The target is a DUF6573 family protein from Desulfovibrio: MKDEQFEYIHVYSRRKALEDGVLVDVSEQARQTGFKVPVAVSQALYAGYIAPDEELLKDGQSVEGRLHDLLTMVQAAAVKRWDGSRVEFDCIFLMRPRIIEKVRCVATIGPGDNGEAVLTVFMPLDE

The starting binder is a nanobody, numbered sequentially along its chain: QVQLVESGGGLVQAGGSLRLSCAASERNFSTYQYGWFRQAPGKEREFVAAIDTLEDSTDYADSVKGRFTISRDNNKNTISLQMNSLKPEDTAVYYCAAGPLILDPRNQGNAIHWGQGTQVTVSS

Computed backbone of the complex, before any changes:
């Protein structure tokens, strides 16, 4: 008797990851930046660096601005270093008055739930 | 390291047809999208058509829609542009280009690799 006959495959879909907040959909702004595929950012990267806290909001930081910076860096990295599936790049975020953090980011292309090309942006520790 | 070589250009009368071919190096063919741009004398280079290697999704400039067909053969690492109902305004050097699958192929700044070009001349 083969084990495959009794196995129920538990698949964690991209749709479910988006519903759970494990991935944050940024496709609309990505399209405006020049991406032709759906794009999502990991929860850790989004919450840690894209969504500004109250102090950062007072300093004029915004989700839109930080996301634009991230997406622009993905675009630049893809043009310079495309290997077909993955690019790595650094993105710089203002995190406190006069304090800058350089964050290592990864963008990978893979199949979505229907086999379409989708892009996910995350930090190496999120893998 | 992708090398692109165009062929199939030439002289043709208006209303005629040509088939352009772009041979890509075998390395990483399936990880790019490919397209054709053209440049007429004294004009900016313009987008003509693109095809991605994953979904066979195609995109065409309005000026060539219905007349030109882009296709690919992943086994031979080639991209083809069938050009029908040619007009004198289609006269240009045609360039094959390759770029990342994730970016808009209409923007020539997104292309990483370019061929040397092939001349198409359509006489009236």
């Amino acid at each position: 008797m083969k084990d495959e006959q009794f196995e129920y495959i538990h698949v964690y879909s991209r749709r479910k990851a988006l519903e759970d907040g494990v991935l944050v959909d940024v496709s609309e702004q990505a399209r405006q930046t020049g991406f032709k595929v759906p794009v999502a950012v990991s929860q850790a990267l989004y919450a840690g660096y894209i969504a500004p806290d109250e102090e950062l909001l007072k300093d004029g930081q915004s989700v839109e601005g930080r996301l634009h910076d991230l997406l622009t860096m993905v675009q630049a990295a893809a043009v310079k270093r495309w290997d077909g599936s993955r690019v790595e790049f650094d993105c710089i975020f203002l995190m406190r008055p006069r304090i800058i953090e350089k964050v290592r980011c990864v963008a990978t292309i893979g199949p979505g739930d229907n086999g379409e090309a989708v892009l996910t942006v995350f930090m190496p520790l999120d893998e | 390291q992708v090398q692109l070589v165009e062929s199939g250009g030439g002289l043709v009368q208006a209303g005629g047809s040509l088939r352009l071919s772009c041979a890509a190096s075998e390395r990483n063919f399936s990880t790019y999208q490919y397209g054709w741009f053209r440049q007429a004398p004294g004009k900016e280079r313009e987008f003509v058509a693109a095809i991605d290697t994953l979904e066979d999704s195609t995109d065409y400039a309005d000026s060539v829609k219905g007349r030109f067909t882009i296709s690919r053969d992943n086994n031979k690492n080639t991209i083809s542009l069938q050009m029908n109902s040619l007009k004198p305004e289609d006269t240009a050097v045609y360039y094959c280009a390759a770029g990342p699958l994730i970016l808009d192929p209409r923007n020539q700044g997104n292309a990483i690799h370019w061929g040397q070009g092939t001349q198409v001349t359509v006489s009236s």

All structures and effects described here are computed predictions, and real binding may differ.

What happens when binder proline 100 changes to tyrosine and isoleucine 112 to valine? Both lie in CDR3 against the target's Trp82, with Pro100 also touching Ala78 and Ile112 touching Val79.

Prediction: The variant is predicted to bind much more weakly, so the starting nanobody remains the working design. No reliable binding arrangement emerges. Tyrosine may be too large here, though either replacement could be responsible.

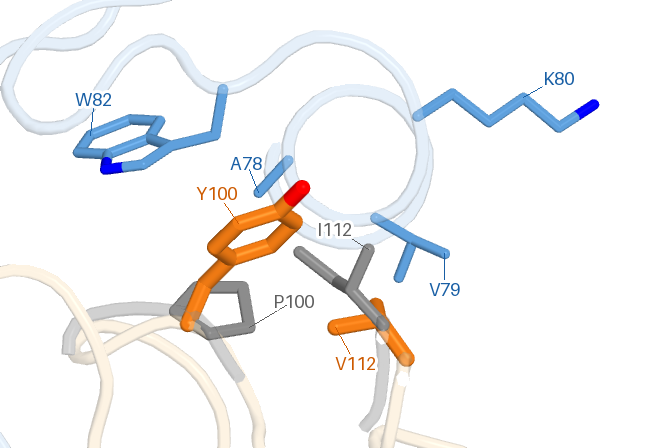
Proline 100 to tyrosine and isoleucine 112 to valine near target Ala78, Val79 and Trp82, with old side chains gray, new ones orange and target residues blue. Dashes in these pictures mark polar contacts in a single prediction; the text counts only contacts that most of the models share.

What about aspartate 52 to tyrosine with leucine 101 to valine? Asp52, in CDR2, forms a salt bridge with target Lys36, while Leu101, in CDR3, rests on target Ile109.

Prediction: Weaker binding is expected, and neither replacement is kept. Both new residues only graze the target. Binder Asp104 gains contact with Lys36, but binder Gln33 loses its hydrogen bond to it. Leaving this positive charge without its partners plausibly contributes.

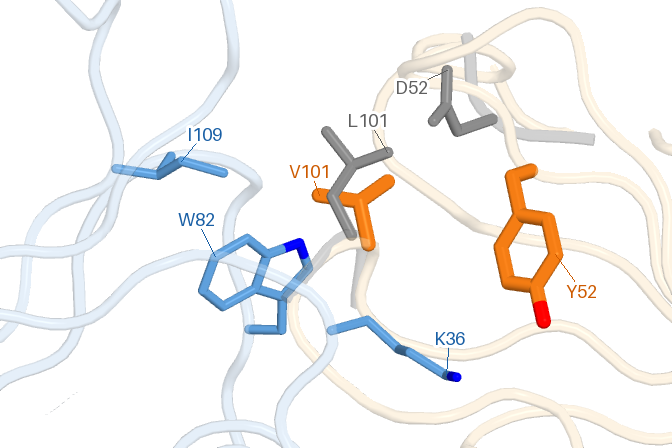
Aspartate 52 to tyrosine and leucine 101 to valine, with target Lys36, Trp82 and Ile109.

How does proline 100 to tyrosine fare alongside glycine 109 to alanine? Pro100 contacts target Ala78 and Trp82, and Gly109, also in CDR3, brushes target Val79.

Prediction: This pair is predicted to bind far more weakly and is dropped. The nanobody again finds no dependable position. Tyr100 is common to both such results, which casts suspicion on it without isolating it.

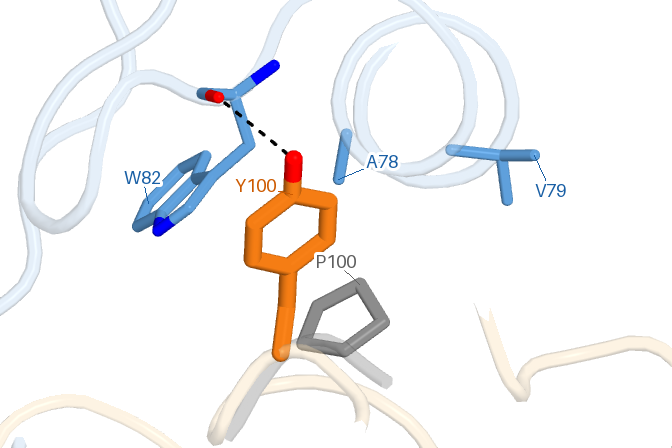
Proline 100 to tyrosine beside target Ala78, Val79 and Trp82.

What follows from isoleucine 102 to valine and aspartate 104 to asparagine in CDR3? Ile102 nestles among target Phe35, Val37, Ala78, Trp82, Ile109 and Leu119. Its backbone hydrogen-bonds to that of target Lys36, as Asp104's does to target Gly34.

Prediction: Predicted binding is about the same, and the working design stands. Val102 keeps every hydrophobic neighbor except Ala78. Both backbone bonds survive, probably because they need no particular side chain.

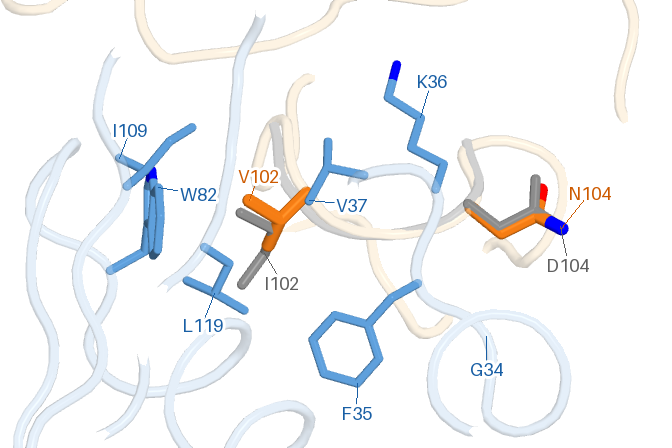
Isoleucine 102 to valine and aspartate 104 to asparagine, with target Gly34, Phe35, Lys36 and Trp82.

And leucine 101 to glutamine with isoleucine 102 to proline? Leu101 leans on target Ile109, while Ile102 occupies the hydrophobic patch and bonds to the target's Lys36 backbone.

Prediction: The variant is expected to bind much more weakly and is set aside, with no convincing complex. Proline lacks a backbone NH and could disrupt the pairing with Lys36, although polar Gln101 may also matter.

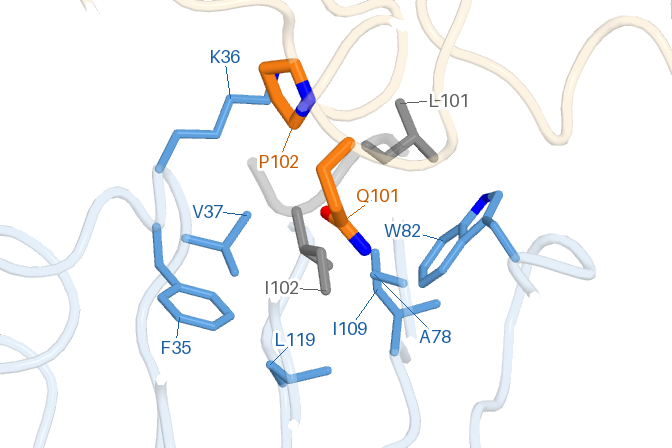
Leucine 101 to glutamine and isoleucine 102 to proline, overlaid on the earlier pose near target Phe35, Lys36 and Ile109.

What do threonine 31 to aspartate and proline 100 to histidine do? Thr31, in CDR1, touches target Gly84 and bonds through its backbone to target Trp82. Pro100 lies against target Ala78 and Trp82.

Prediction: This variant is predicted to bind more tightly and becomes the working design. His100 retains proline's contacts and hydrogen-bonds to the Trp82 backbone, while Asp31 makes no lasting contact. Binder Asn110 gains hydrogen bonds to target Gln75 and the Gly34 backbone, though binder Tyr32 leaves Trp82. The new bonds may explain the gain, but neither replacement can be credited alone.

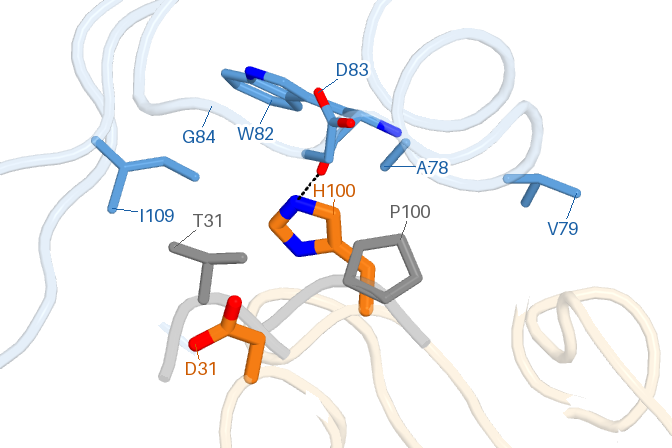
Threonine 31 to aspartate and proline 100 to histidine, with target Ala78, Trp82 and Gly84.

What comes of tyrosine 32 to asparagine and glycine 109 to tyrosine? Tyr32, in CDR1, now only skims target Arg81, and Gly109 skims target Val79.

Prediction: Binding is predicted to be far weaker, and both are discarded. The model cannot place the nanobody with certainty. Such slight original contacts do not explain this, though CDR3 may need glycine's flexibility.

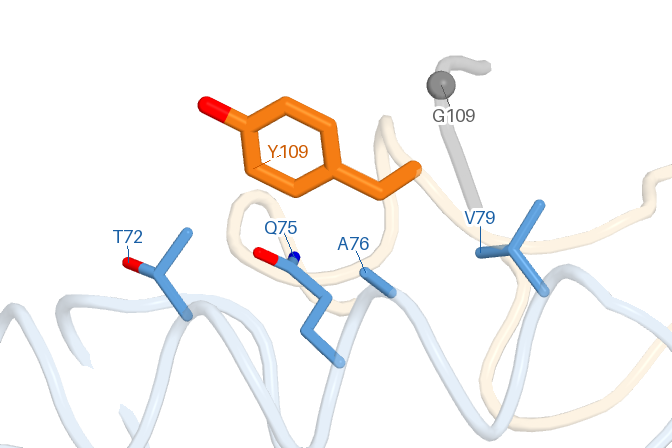
Glycine 109 to tyrosine, overlaid on the earlier pose near target Gln75 and Val79.

How does leucine 103 to valine do alone? This CDR3 leucine sits against target Phe35, Gln75 and Ala78.

Prediction: The nanobody is predicted to bind much more weakly, so leucine stays. No trustworthy arrangement is found. Valine is shorter and branches nearer the backbone, so it probably cannot fill the same space.

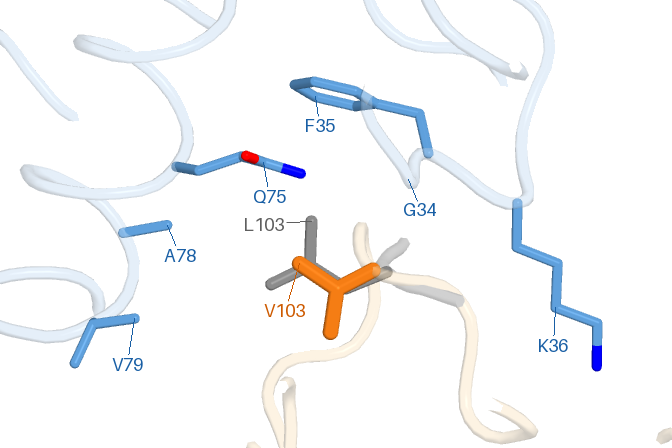
Leucine 103 to valine among target Phe35, Gln75 and Ala78.

What about histidine 100 to phenylalanine with isoleucine 112 to tryptophan? His100 touches target Ala78 and Trp82 and bonds to the latter's backbone, while Ile112 contacts target Val79.

Prediction: The pair is expected to bind more weakly and is not kept. The nanobody shifts. Phe100 additionally reaches target Phe35 and Ile109 but cannot make histidine's hydrogen bond, and Trp112 hardly meets Val79. Binder Ile102 loses Trp82 and Leu103 loses Ala78, suggesting that the added bulk unseats the loop.

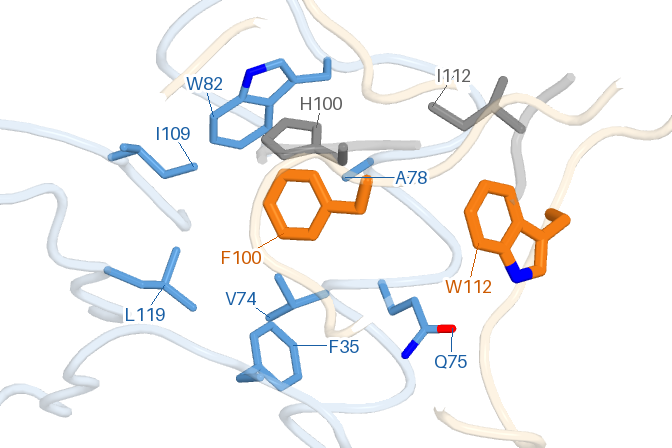
Histidine 100 to phenylalanine and isoleucine 112 to tryptophan, with target Phe35, Ala78 and Trp82.

What is the effect of leucine 101 to tyrosine? In the working design, Leu101 only grazes target Lys36 and Val37.

Prediction: Much weaker binding is predicted, with no settled complex, and tyrosine is not adopted. Lost contacts hardly account for this. The large ring may instead disturb the neighboring loop residues.

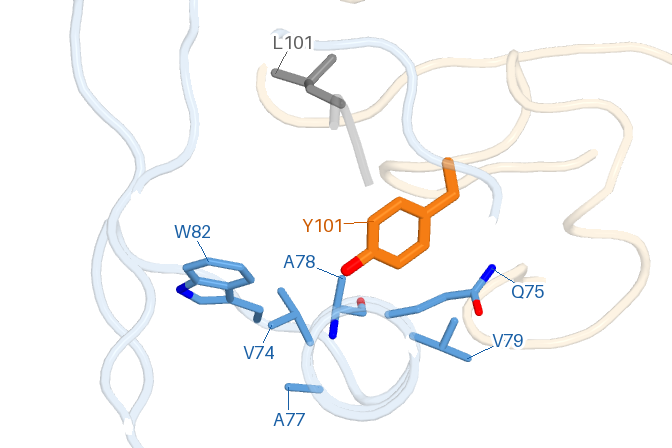
Leucine 101 to tyrosine, overlaid on the earlier pose with target Gln75, Ala78 and Trp82.

And aspartate 52 to asparagine with asparagine 110 to leucine? Asp52 pairs with target Lys36, and Asn110, in CDR3, hydrogen-bonds to target Gln75 and the Gly34 backbone.

Prediction: The variant is predicted to bind far more weakly and is dropped. Its position on the target is uncertain. One replacement removes a charge and the other a hydrogen-bonding amide, and either loss could be decisive.

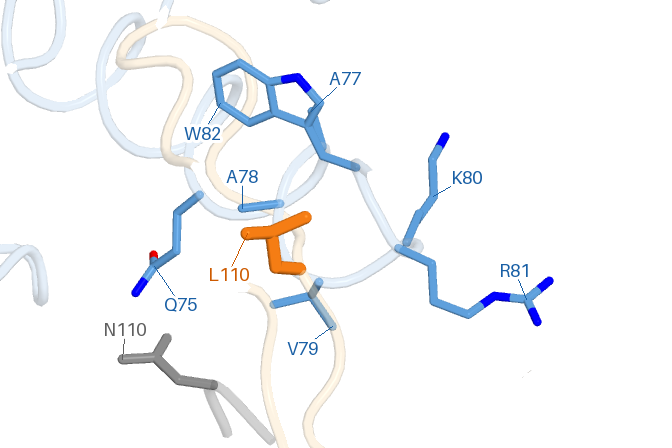
Asparagine 110 to leucine, overlaid on the earlier pose with target Gln75, Ala78 and Val79.

What happens with tyrosine 32 to tryptophan and leucine 103 to phenylalanine? Tyr32 brushes target Arg81, while Leu103 fits against target Phe35, Gln75 and Ala78.

Prediction: Expected binding is much weaker, leaving the working design unchanged. No clear docking position remains. Phe103 may crowd its site, though Trp32 could share the blame.

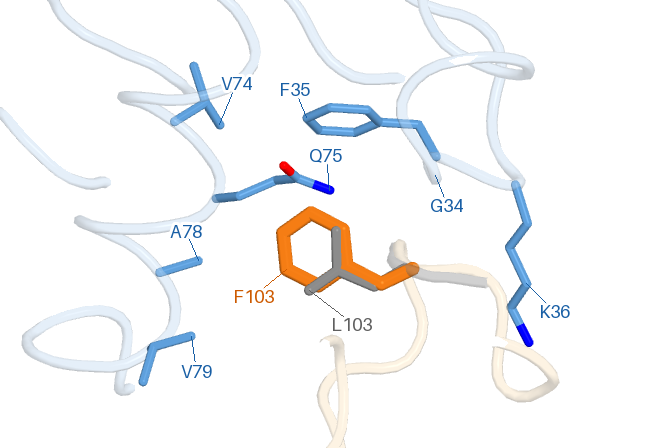
Leucine 103 to phenylalanine beside target Phe35, Gln75 and Ala78.

How does leucine 103 to tyrosine fare by itself? It replaces the same leucine, between target Phe35 and the helix bearing Gln75 and Ala78.

Prediction: It is predicted to bind far more weakly, again without a credible complex, and leucine is retained. Since both smaller and larger side chains fare poorly, this site appears to select for shape.

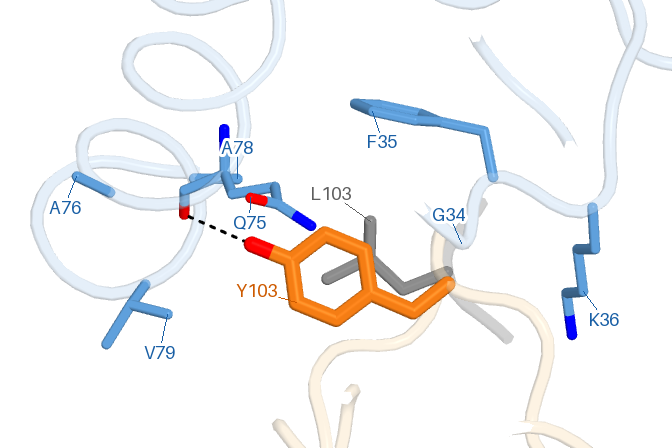
Leucine 103 to tyrosine, with target Phe35, Gln75 and Ala78.

What about asparagine 110 to phenylalanine with isoleucine 112 to alanine? Asn110 bridges target Gly34 and Gln75 through hydrogen bonds, and Ile112 rests on target Val79.

Prediction: This pair is expected to bind much more weakly and is set aside. The model gives no firm placement. Phenylalanine cannot reproduce asparagine's side-chain bonds, although the smaller Ala112 might also contribute.

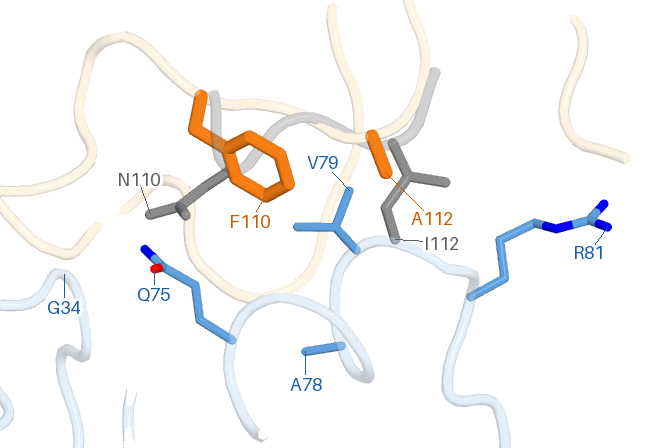
Asparagine 110 to phenylalanine and isoleucine 112 to alanine, overlaid on the earlier pose near target Gly34, Gln75 and Val79.

What does isoleucine 112 to alanine do alone? Ile112 contacts Val79 on the target's helix.

Prediction: The variant is predicted to bind more tightly and becomes the working design. Ala112 still touches Val79, so a methyl group seems sufficient, though the contacts do not explain the gain. This points to Phe110 as the problem in the previous variant.

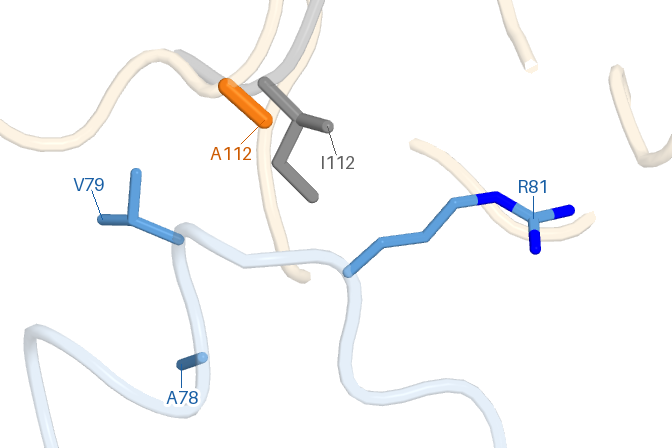
Isoleucine 112 to alanine near target Ala78, Val79 and Arg81.

What follows from leucine 103 to isoleucine and proline 105 to leucine? Leu103 meets target Phe35, Gln75 and Ala78, while Pro105, also in CDR3, skims target Lys36.

Prediction: Far weaker binding is predicted, and neither is kept. Ile103 loses Gln75, Leu105 has no stable contact, and binder Asn110 loses its bond to target Gly34. Altered branching at 103 or the loss of proline's rigidity could be the cause.

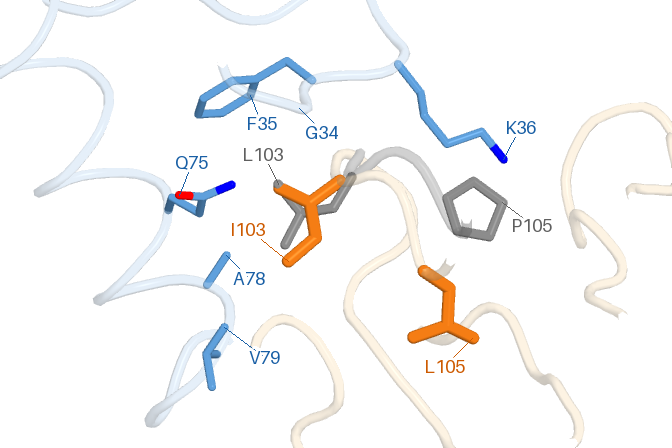
Leucine 103 to isoleucine and proline 105 to leucine, with target Gly34, Phe35, Lys36 and Gln75.

And leucine 54 to asparagine with leucine 101 to proline? Leu54, in CDR2, has no persistent target contact, and Leu101 only brushes target Lys36.

Prediction: The pair is expected to bind more tightly, and both enter the working design. Asn54 stays clear of the target, and Pro101 lightly touches target Lys36 and Val37. The contacts offer little explanation. Proline may stiffen CDR3, but its effect is not separated from Asn54's.

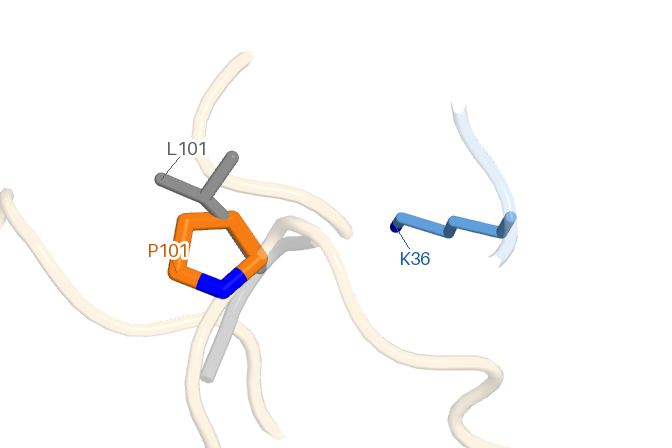
Leucine 101 to proline beside target Lys36.

The best design overall carries Asp31, Asn54, His100, Pro101 and Ala112. It has a confidently modelled interface and is predicted to bind much more tightly than the starting nanobody.

Its sequence is: QVQLVESGGGLVQAGGSLRLSCAASERNFSDYQYGWFRQAPGKEREFVAAIDTNEDSTDYADSVKGRFTISRDNNKNTISLQMNSLKPEDTAVYYCAAGHPILDPRNQGNAAHWGQGTQVTVSS

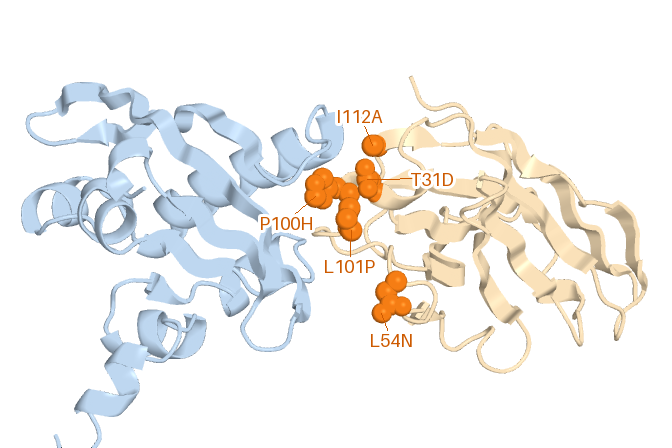
The final complex, with the target pale blue, the binder pale orange and side chains that differ from the start as orange spheres.

For this target, the predictions favor a CDR3 that combines hydrophobic fit with backbone pairing. Binder position 102 suits isoleucine, or apparently valine, in the patch around target Phe35, Val37 and Trp82, and the backbones of 102 and 104 pair with target Lys36 and Gly34. Position 103 favors leucine over every alternative tried. His100 lies on target Ala78 and Trp82, although its hydrogen bond is absent from the final model. Compact residues suit 101 and 112.

Around this core, the predictions favor a negative Asp52 and a polar Gln33 facing target Lys36, and the amide of Asn110 linking target Gly34 and Gln75. They argue against tyrosine at 101 or 103 and phenylalanine at 110. Less certainly, since these came in pairs, they disfavor proline at 102, loss of the charge at 52, and bulkier rings at 100, 109 or 112.